The starting design was a 121-residue nanobody modelled against a bacterial target, D-alanine--poly(phosphoribitol) ligase subunit 2. All structures and binding outcomes described here were computed, not measured.

Target: MTTIHNQIRQYVDDNFLLGARDLQYGNSDSLLDLHILDSTGVLELILFLEQTWGIQVADTEMLPENLDSVDAIAAYVQRKQAIKTAA

Starting binder: QVQLQESGGGLVQPGGSLRLSCAASGFTGIDAEMSWVRQAPGEGREWVSSIEIRSGTPYYADSVKGRFTIARDNVKNTLYLLMDSLKSDDTAVYYCARIDIGPSKFFSLYWGQGTQVTVSS

A model of the two together, with the target as the first chain:
């Protein structure tokens, strides 16, 4: 589990699990299927990612394979950081 | 084709008021959320307020609660932000955003072009 994974889980726990504090979820679980993430939350998540890691989330990259689990989000952030620093 | 267009920005003194509008065209359905997001010079984008289009349920960032009111008119497909008691810290470009979620659980995020709000004495 990376530092990125830990930061994402902390954000999810603090911002999306307010009324579902006893819900347990794994890093590969679908955040949409567990009702942890919804349309309101996805915008806030994107802005968190941009602010925290200095990346830009393109509209075409708003895909479940990038955003629908802690693992997916962490991998997406790592790819975006690699592109940013390779310039 | 879909489009969001903001208007109503301008220069205002501290303590003043403004009403922003966002005209939405080309969208179908009401299972969506619309939001205001702002960006001050040299800063990241900051979420301000959201409203569920079907229910009209509003949400606000702590920094604007009690001062800003979000509303929508589903007949005119227009989103509003009523801003009262404006402060210099509210100076930013204000963007309208819409998130649709369809039966396939695929998110679509749409942004407007932004409208400038400047609060200065």
């Amino acid at each position: 589990m990376t530092t990125i994974h830990n930061q994402i889980r902390q954000y999810v726990d603090d911002n999306f699990l307010l009324g579902a504090r006893d819900l347990q979820y794994g890093n590969s679980d679908s955040l949409l299927d567990l009702h942890i993430l919804d349309s309101t939350g996805v915008l806030e998540l994107i802005l968190f990612l941009e602010q925290t890691w200095g990346i830009q989330v393109a509209d075409t990259e708003m895909l479940p394979e990038n955003l629908d689990s802690v693992d997916a989000i962490a991998a997406y952030v790592q790819r975006k950081q690699a592109i940013k620093t390779a310039a | 084709q879909v489009q969001l267009q903001e208007s109503g920005g301008g220069l205002v003194q501290p303590g003043g008021s403004l009403r922003l509008s966002c005209a939405a065209s080309g969208f179908t359905g009401i299972d969506a959320e619309m939001s205001w997001v702002r960006q001050a010079p040299g800063e990241g984008r900051e979420w301000v307020s959201s409203i569920e289009i079907r229910s009209g349920t509003p949400y606000y960032a702590d920094s604007v609660k009690g001062r800003f009111t979000i509303a929508r008119d589903n007949v005119k497909n227009t989103l509003y932000l009523l801003m009262d008691s404006l402060k210099s810290d509210d100076t930013a470009v204000y963007y309208c955003a819409r998130i649709d979620i369809g039966p396939s659980k695929f998110f679509s995020l749409y942004w407007g072009q932004g409208t400038q709000v400047t609060v200065s004495s």

Residues are numbered sequentially along each chain, not by an antibody scheme. The binder sat on a mostly helical surface. Its framework residues V37, R45, W47 and W111 covered target L43, E44 and L47, with R45 also forming a salt bridge to target E50. CDR3 lay across a hydrophobic patch including target L32, V42, M62, L63 and P64, while CDR1 reached target T40.

## Trial 1: F106M

Binder F106, in CDR3, rested against target L63 and P64. With F106M, the binder was predicted to rank alongside the start, which remained the incumbent, the best design so far. Methionine only grazed those two residues, suggesting that close contact from the ring was not essential.

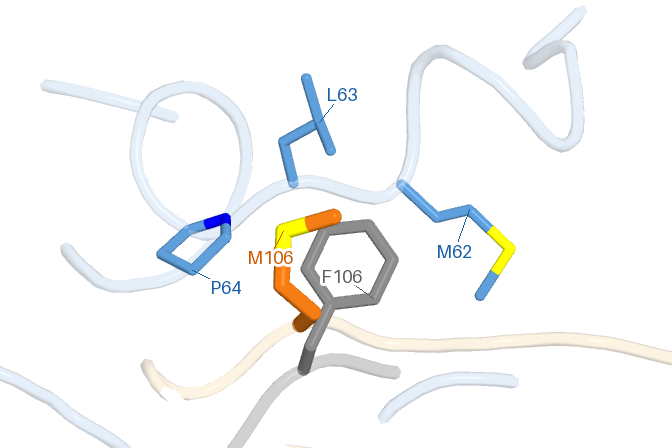
F106M beside target M62, L63 and P64, with the old side chain gray, the new one orange and target residues blue. Throughout, dashed lines are the polar contacts of just the one model drawn; only those that persist from model to model count as bonds in the text.

## Trial 2: F106L

Leucine next replaced the same ring beside target L63 and P64. After F106L, the predicted affinity was about the same, and the incumbent stayed. Leucine also made only glancing contact, so the position seemed tolerant of different sizeable hydrophobic groups. Elsewhere, binder E52 met target T40, and binder E33 came near the similarly charged target E44.

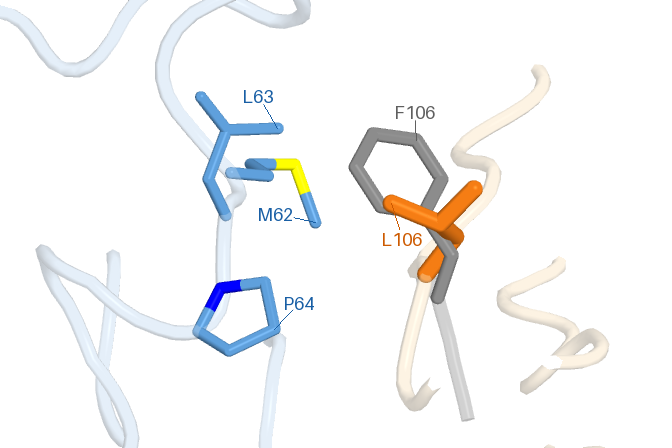
F106L beside target M62, L63 and P64.

## Trial 3: E33A

Binder E33, in CDR1, lay against target T40 and hydrogen-bonded to its backbone. E33A was predicted to benefit binding and became the incumbent. Alanine gave up the hydrogen bond but fitted against target S39 and T40. Binder E52 also touched T40, close to the acidic target D38. Glutamate is costly to strip of water, and this surface was already negative, so a small neutral side chain probably saved more than the bond had contributed.

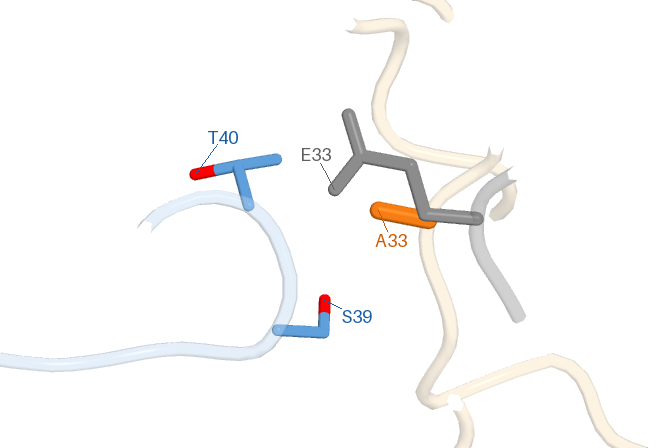
E33A beside target S39 and T40.

## Trial 4: A33N/L109H

Binder A33 touched target S39 and T40, and L109 in CDR3 touched target L43 and M62. With A33N/L109H, the binder ranked below the incumbent in the prediction. N33 hydrogen-bonded to target T40 and, through its backbone, to S39. H109 kept target M62 but traded L43 for D59, while binder E52 and Y59 lost target T40. Either extra bulk at 33 or polarity at 109 could have been responsible.

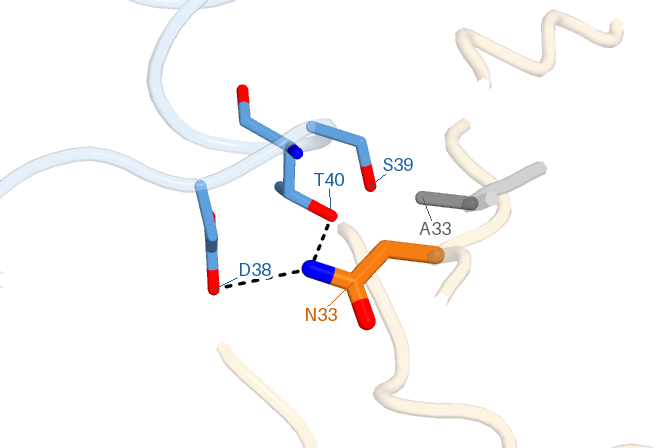
A33N beside target D38, S39 and T40.

## Trial 5: A33Q/F107Y

This pair replaced binder A33, against target S39 and T40, and CDR3's F107, which now lay among target L32, V42, M62 and L67. After A33Q/F107Y, the computed affinity was lower. Q33 hydrogen-bonded to target T40, and Y107 to the backbone of target S39. However, the ring left target M62 and L67, and binder E52 and Y59 again lost T40. The new hydrogen bonds apparently did not repay the disturbed packing.

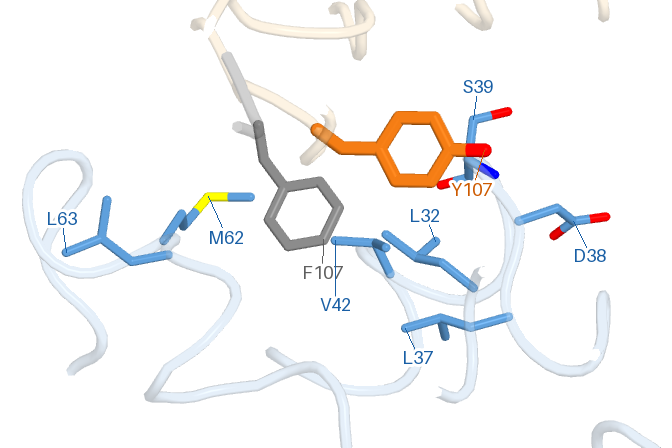
F107Y among target L32, D38, S39, V42 and M62.

## Trial 6: S35V/K105Y

Binder S35, in CDR1, only brushed target L43. K105, in CDR3, formed salt bridges with target D33 and D68, hydrogen-bonded to S30 and lay along L32 and P64. S35V/K105Y was predicted to be neutral for binding and was not kept. V35 made fuller contact with target L43. Y105 retained target L32 and P64 and hydrogen-bonded to D33, while binder L109 reached target D59. Added packing may have offset the lost salt bridges, or both edits may have mattered little.

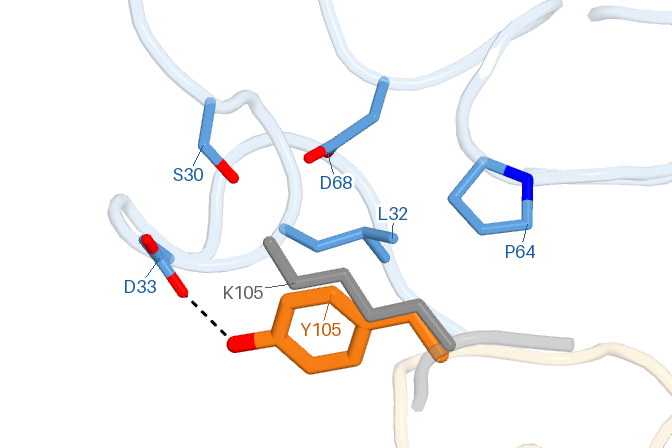
K105Y among target S30, L32, D33, P64 and D68.

## Trial 7: F106R/F107M

Two adjacent binder rings changed: F106, against target L63 and P64, and F107, against target L32, V42, M62 and L67. With F106R/F107M, the binder was predicted to rank above the incumbent and replaced it. R106 kept contact with target L63. M107 lost target L32 but touched V42, M62, L63 and L67, and its backbone hydrogen-bonded to that of M62. Replacing the rings may have let the loop settle closer, though neither edit was tested alone.

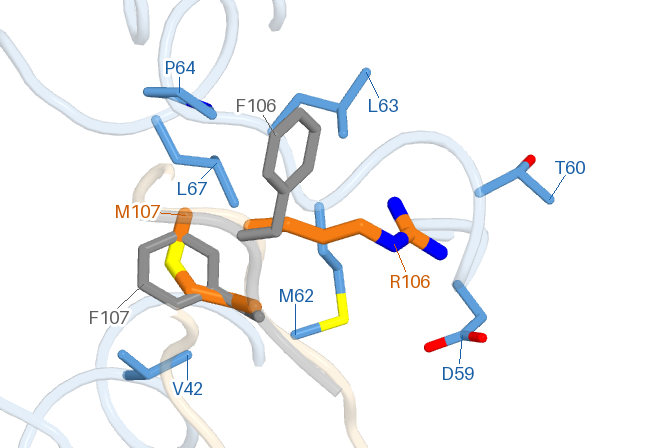
F106R/F107M near target V42, D59, M62, L63, P64 and L67.

## Trial 8: R106A

Binder R106 had target L63 as its steady partner. After R106A, the expected affinity was lower. Alanine made no lasting target contact, and neighbouring M107 lost both target L63 and its backbone bond to M62. Binder R45 also lost a backbone hydrogen bond to target Q51. Since phenylalanine, methionine and leucine had been interchangeable earlier, a substantial side chain here probably helped to position the loop.

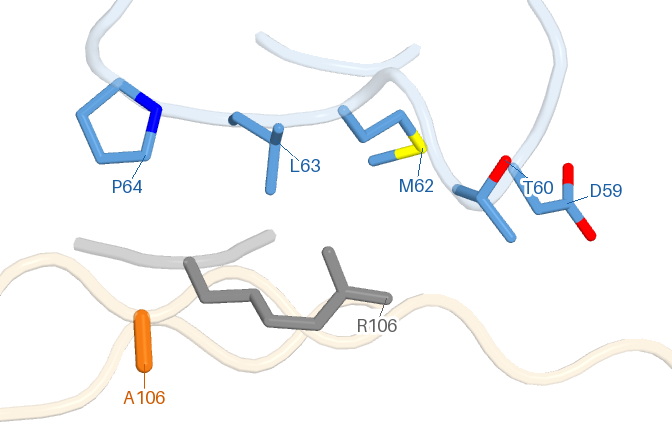
R106A near target D59, T60, M62, L63 and P64.

## Trial 9: D31N/E52A

Binder D31, in CDR1, skimmed target S39, while E52, in CDR2, touched target T40 near the negative D38. D31N/E52A was predicted to help binding, and both edits were carried forward. N31 remained peripheral, A52 scarcely reached T40, and binder M107 lost target L63. With no added packing to explain the gain, relief of charge repulsion was the likely cause, although the two edits' shares could not be separated.

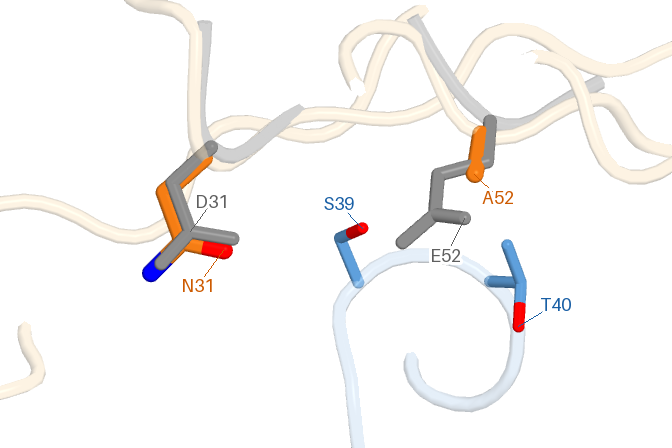
D31N/E52A near target S39 and T40.

## Trial 10: S50F/I99T

Binder S50, in CDR2, lightly touched target T40, and I99, in CDR3, sat against target V42 and L43. With S50F/I99T, the binder was predicted to rank far below the incumbent. F50 spread over target T40, L43, E44 and L47, T99 made only faint contacts, and the pose shifted. Binder V37 lost target L43, and binder R45 switched its salt bridge from target E50 to D59. The ring may have levered the binder out of place while threonine weakened a hydrophobic anchor.

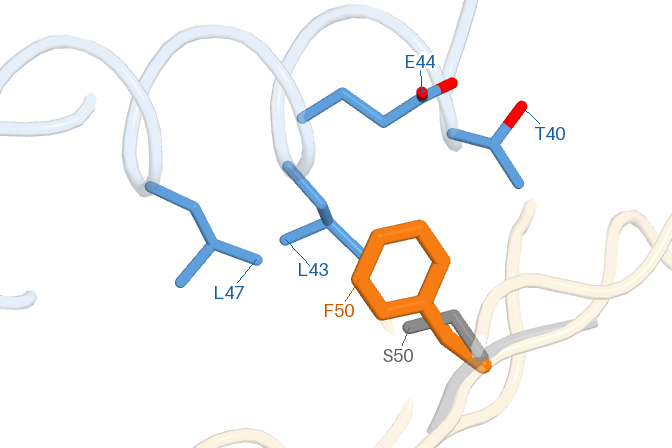
S50F beside target T40, L43, E44 and L47, with the old binder laid onto the new pose.

## Trial 11: K105G/R106F

Binder K105 bridged target D33 and D68 and contacted S30, L32 and P64, while R106 leaned on target L63. After K105G/R106F, the modelled affinity was lower. G105 lost the salt bridges and the hydrogen bond to S30, and hardly reached L32 or P64. F106 still touched L63. Removal of the lysine side chain was therefore the more plausible cause, though it was not isolated.

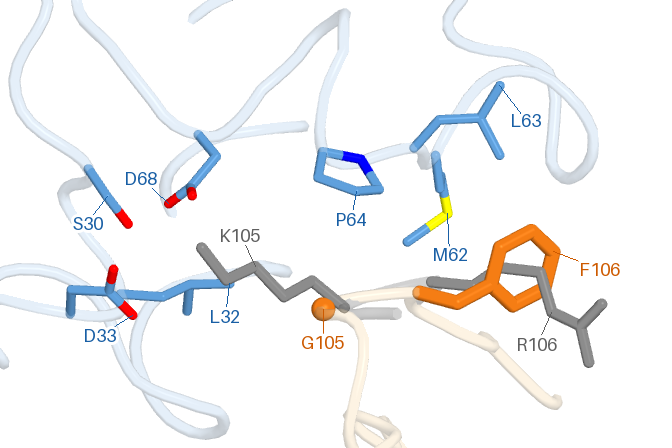
K105G/R106F near target S30, L32, D33, L63, P64 and D68.

## Trial 12: A33S/M107F

Binder A33 fitted against target S39 and T40, and M107 lay among target V42, M62 and L67. A33S/M107F was predicted to be strongly detrimental to binding. Yet S33 added hydrogen bonds to target S39, and F107 kept methionine's contacts, including the backbone bond, while adding target L32. The contacts did not explain so large a drop. Burial of a hydroxyl or crowding by the ring were possibilities.

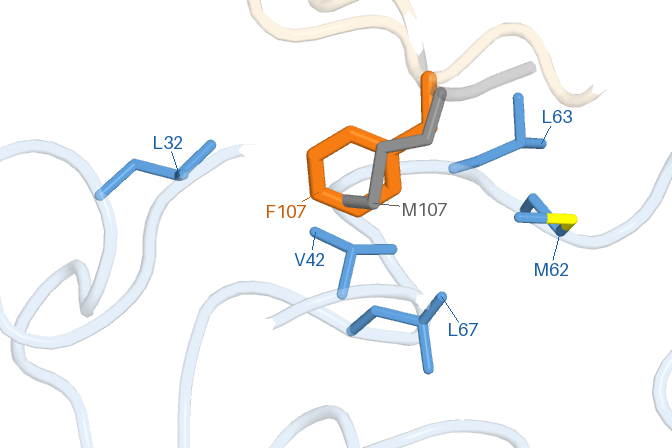
M107F among target L32, V42, M62, L63 and L67.

## Trial 13: N31S/S104N

Both binder positions lay at the rim, N31 just reaching target S39 and CDR3's S104 just reaching target P64. With N31S/S104N, the binder's predicted rank fell below the incumbent's. The new residues made the same faint contacts, which left the decline unexplained.

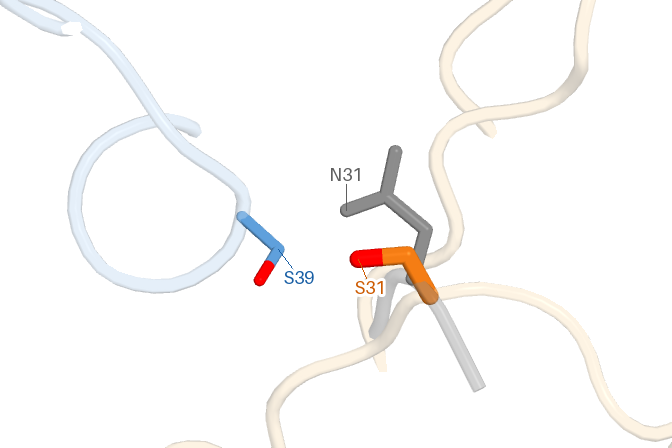
N31S near target S39.

## Trial 14: N31P/A33S

Within CDR1, binder N31 grazed target S39, and A33 met target S39 and T40. After N31P/A33S, the computed affinity was far lower. P31 had no stable contact, while S33 hydrogen-bonded to the backbone of S39. Binder I99 exchanged target V42 and L43 for S39, and binder I101 lost target D38. Proline may have reshaped the loop, but A33S had now appeared in two large declines and was also suspect.

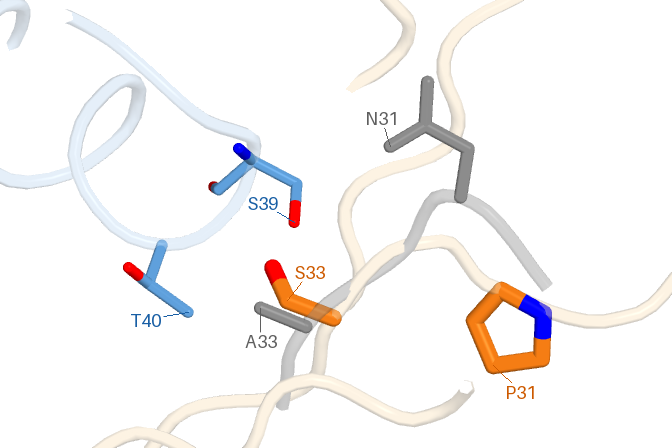
N31P/A33S near target S39 and T40.

## Trial 15: S35E

Binder S35 sat at the edge of the hydrophobic target L43. S35E was predicted to harm binding severely. Glutamate found no steady partner, the pose moved, and binder V37 and I101 lost target L43 and D38 respectively. Valine had been tolerated here alongside K105Y, so the likely problem was a longer, charged group in a nonpolar part of the interface.

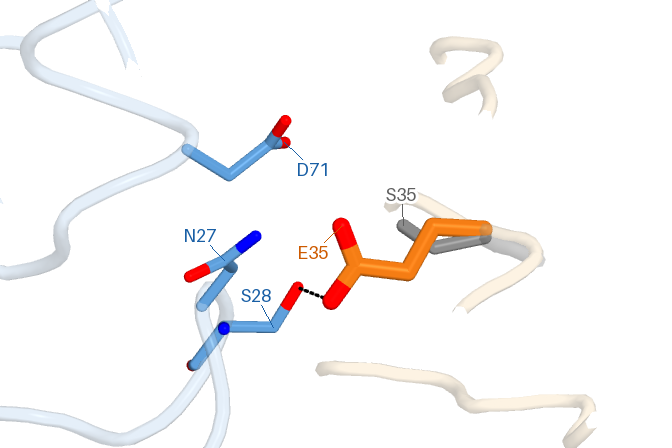
S35E with target N27, S28 and D71, the old binder laid onto the new pose.

## Trial 16: S50H/I99L

Binder S50 brushed target T40, and I99 rested on target V42 and L43. With S50H/I99L, the binder was expected to rank far below the incumbent. H50 pressed against target T40, L43 and E44, while L99 kept isoleucine's partners and added target S39. Binder V37 lost target L43, and R106 lost target L63. Both rings tried at 50 coincided with V37 leaving L43, which suggested crowding, but position 99 had changed each time too.

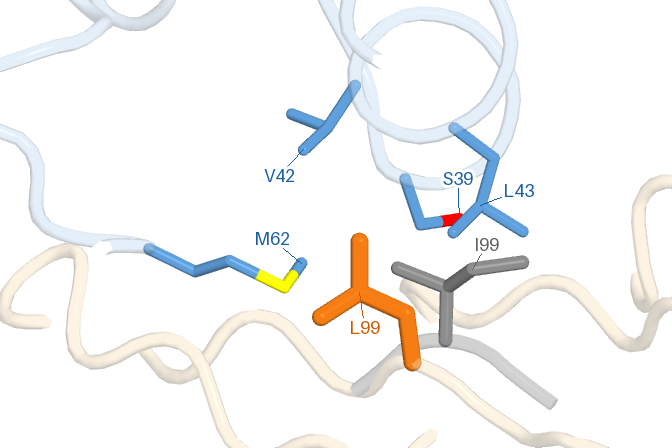
I99L beside target S39, V42, L43 and M62.

## The resulting design

The best design carried D31N/E33A/E52A/F106R/F107M. It was predicted to bind far better than the start, with a confidently modelled interface.

Final binder: QVQLQESGGGLVQPGGSLRLSCAASGFTGINAAMSWVRQAPGEGREWVSSIAIRSGTPYYADSVKGRFTIARDNVKNTLYLLMDSLKSDDTAVYYCARIDIGPSKRMSLYWGQGTQVTVSS

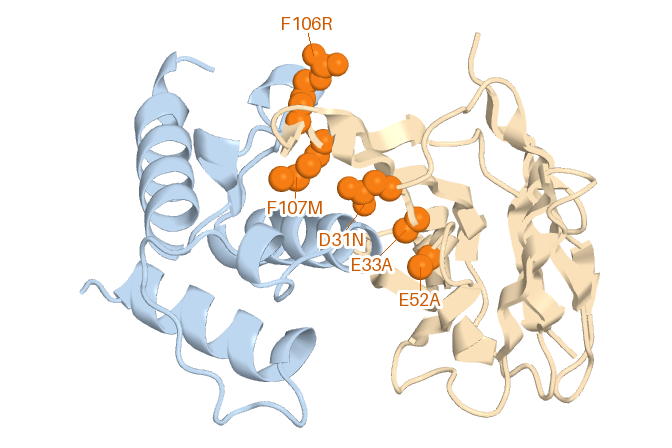
The final complex, with the target pale blue, the binder pale orange and side chains that differ from the start as orange spheres.

The predictions favored a binder that covered the target's hydrophobic surface while keeping acidic side chains away from its acidic border. Binder V37, I99, L109 and W111 surrounded target L43, and M107 lay among target V42, M62 and L67 with a backbone bond to M62. Binder R45 paired with target E50, and K105 with target D33 and D68.

The favored side chains were alanine at binder position 33, asparagine at 31 together with alanine at 52, and methionine at 107 together with arginine at 106. Position 106 appeared to need size more than a particular chemistry, 105 a side chain able to reach target D33, and 35 something small and uncharged. The predictions argued against glutamate at 33 or 35 and alanine at 106. On the less direct evidence of paired edits, they also disfavored polar residues at 33, rings at 50 and glycine at 105. Extra hydrogen bonds around target S39 and T40 never came with better predicted binding.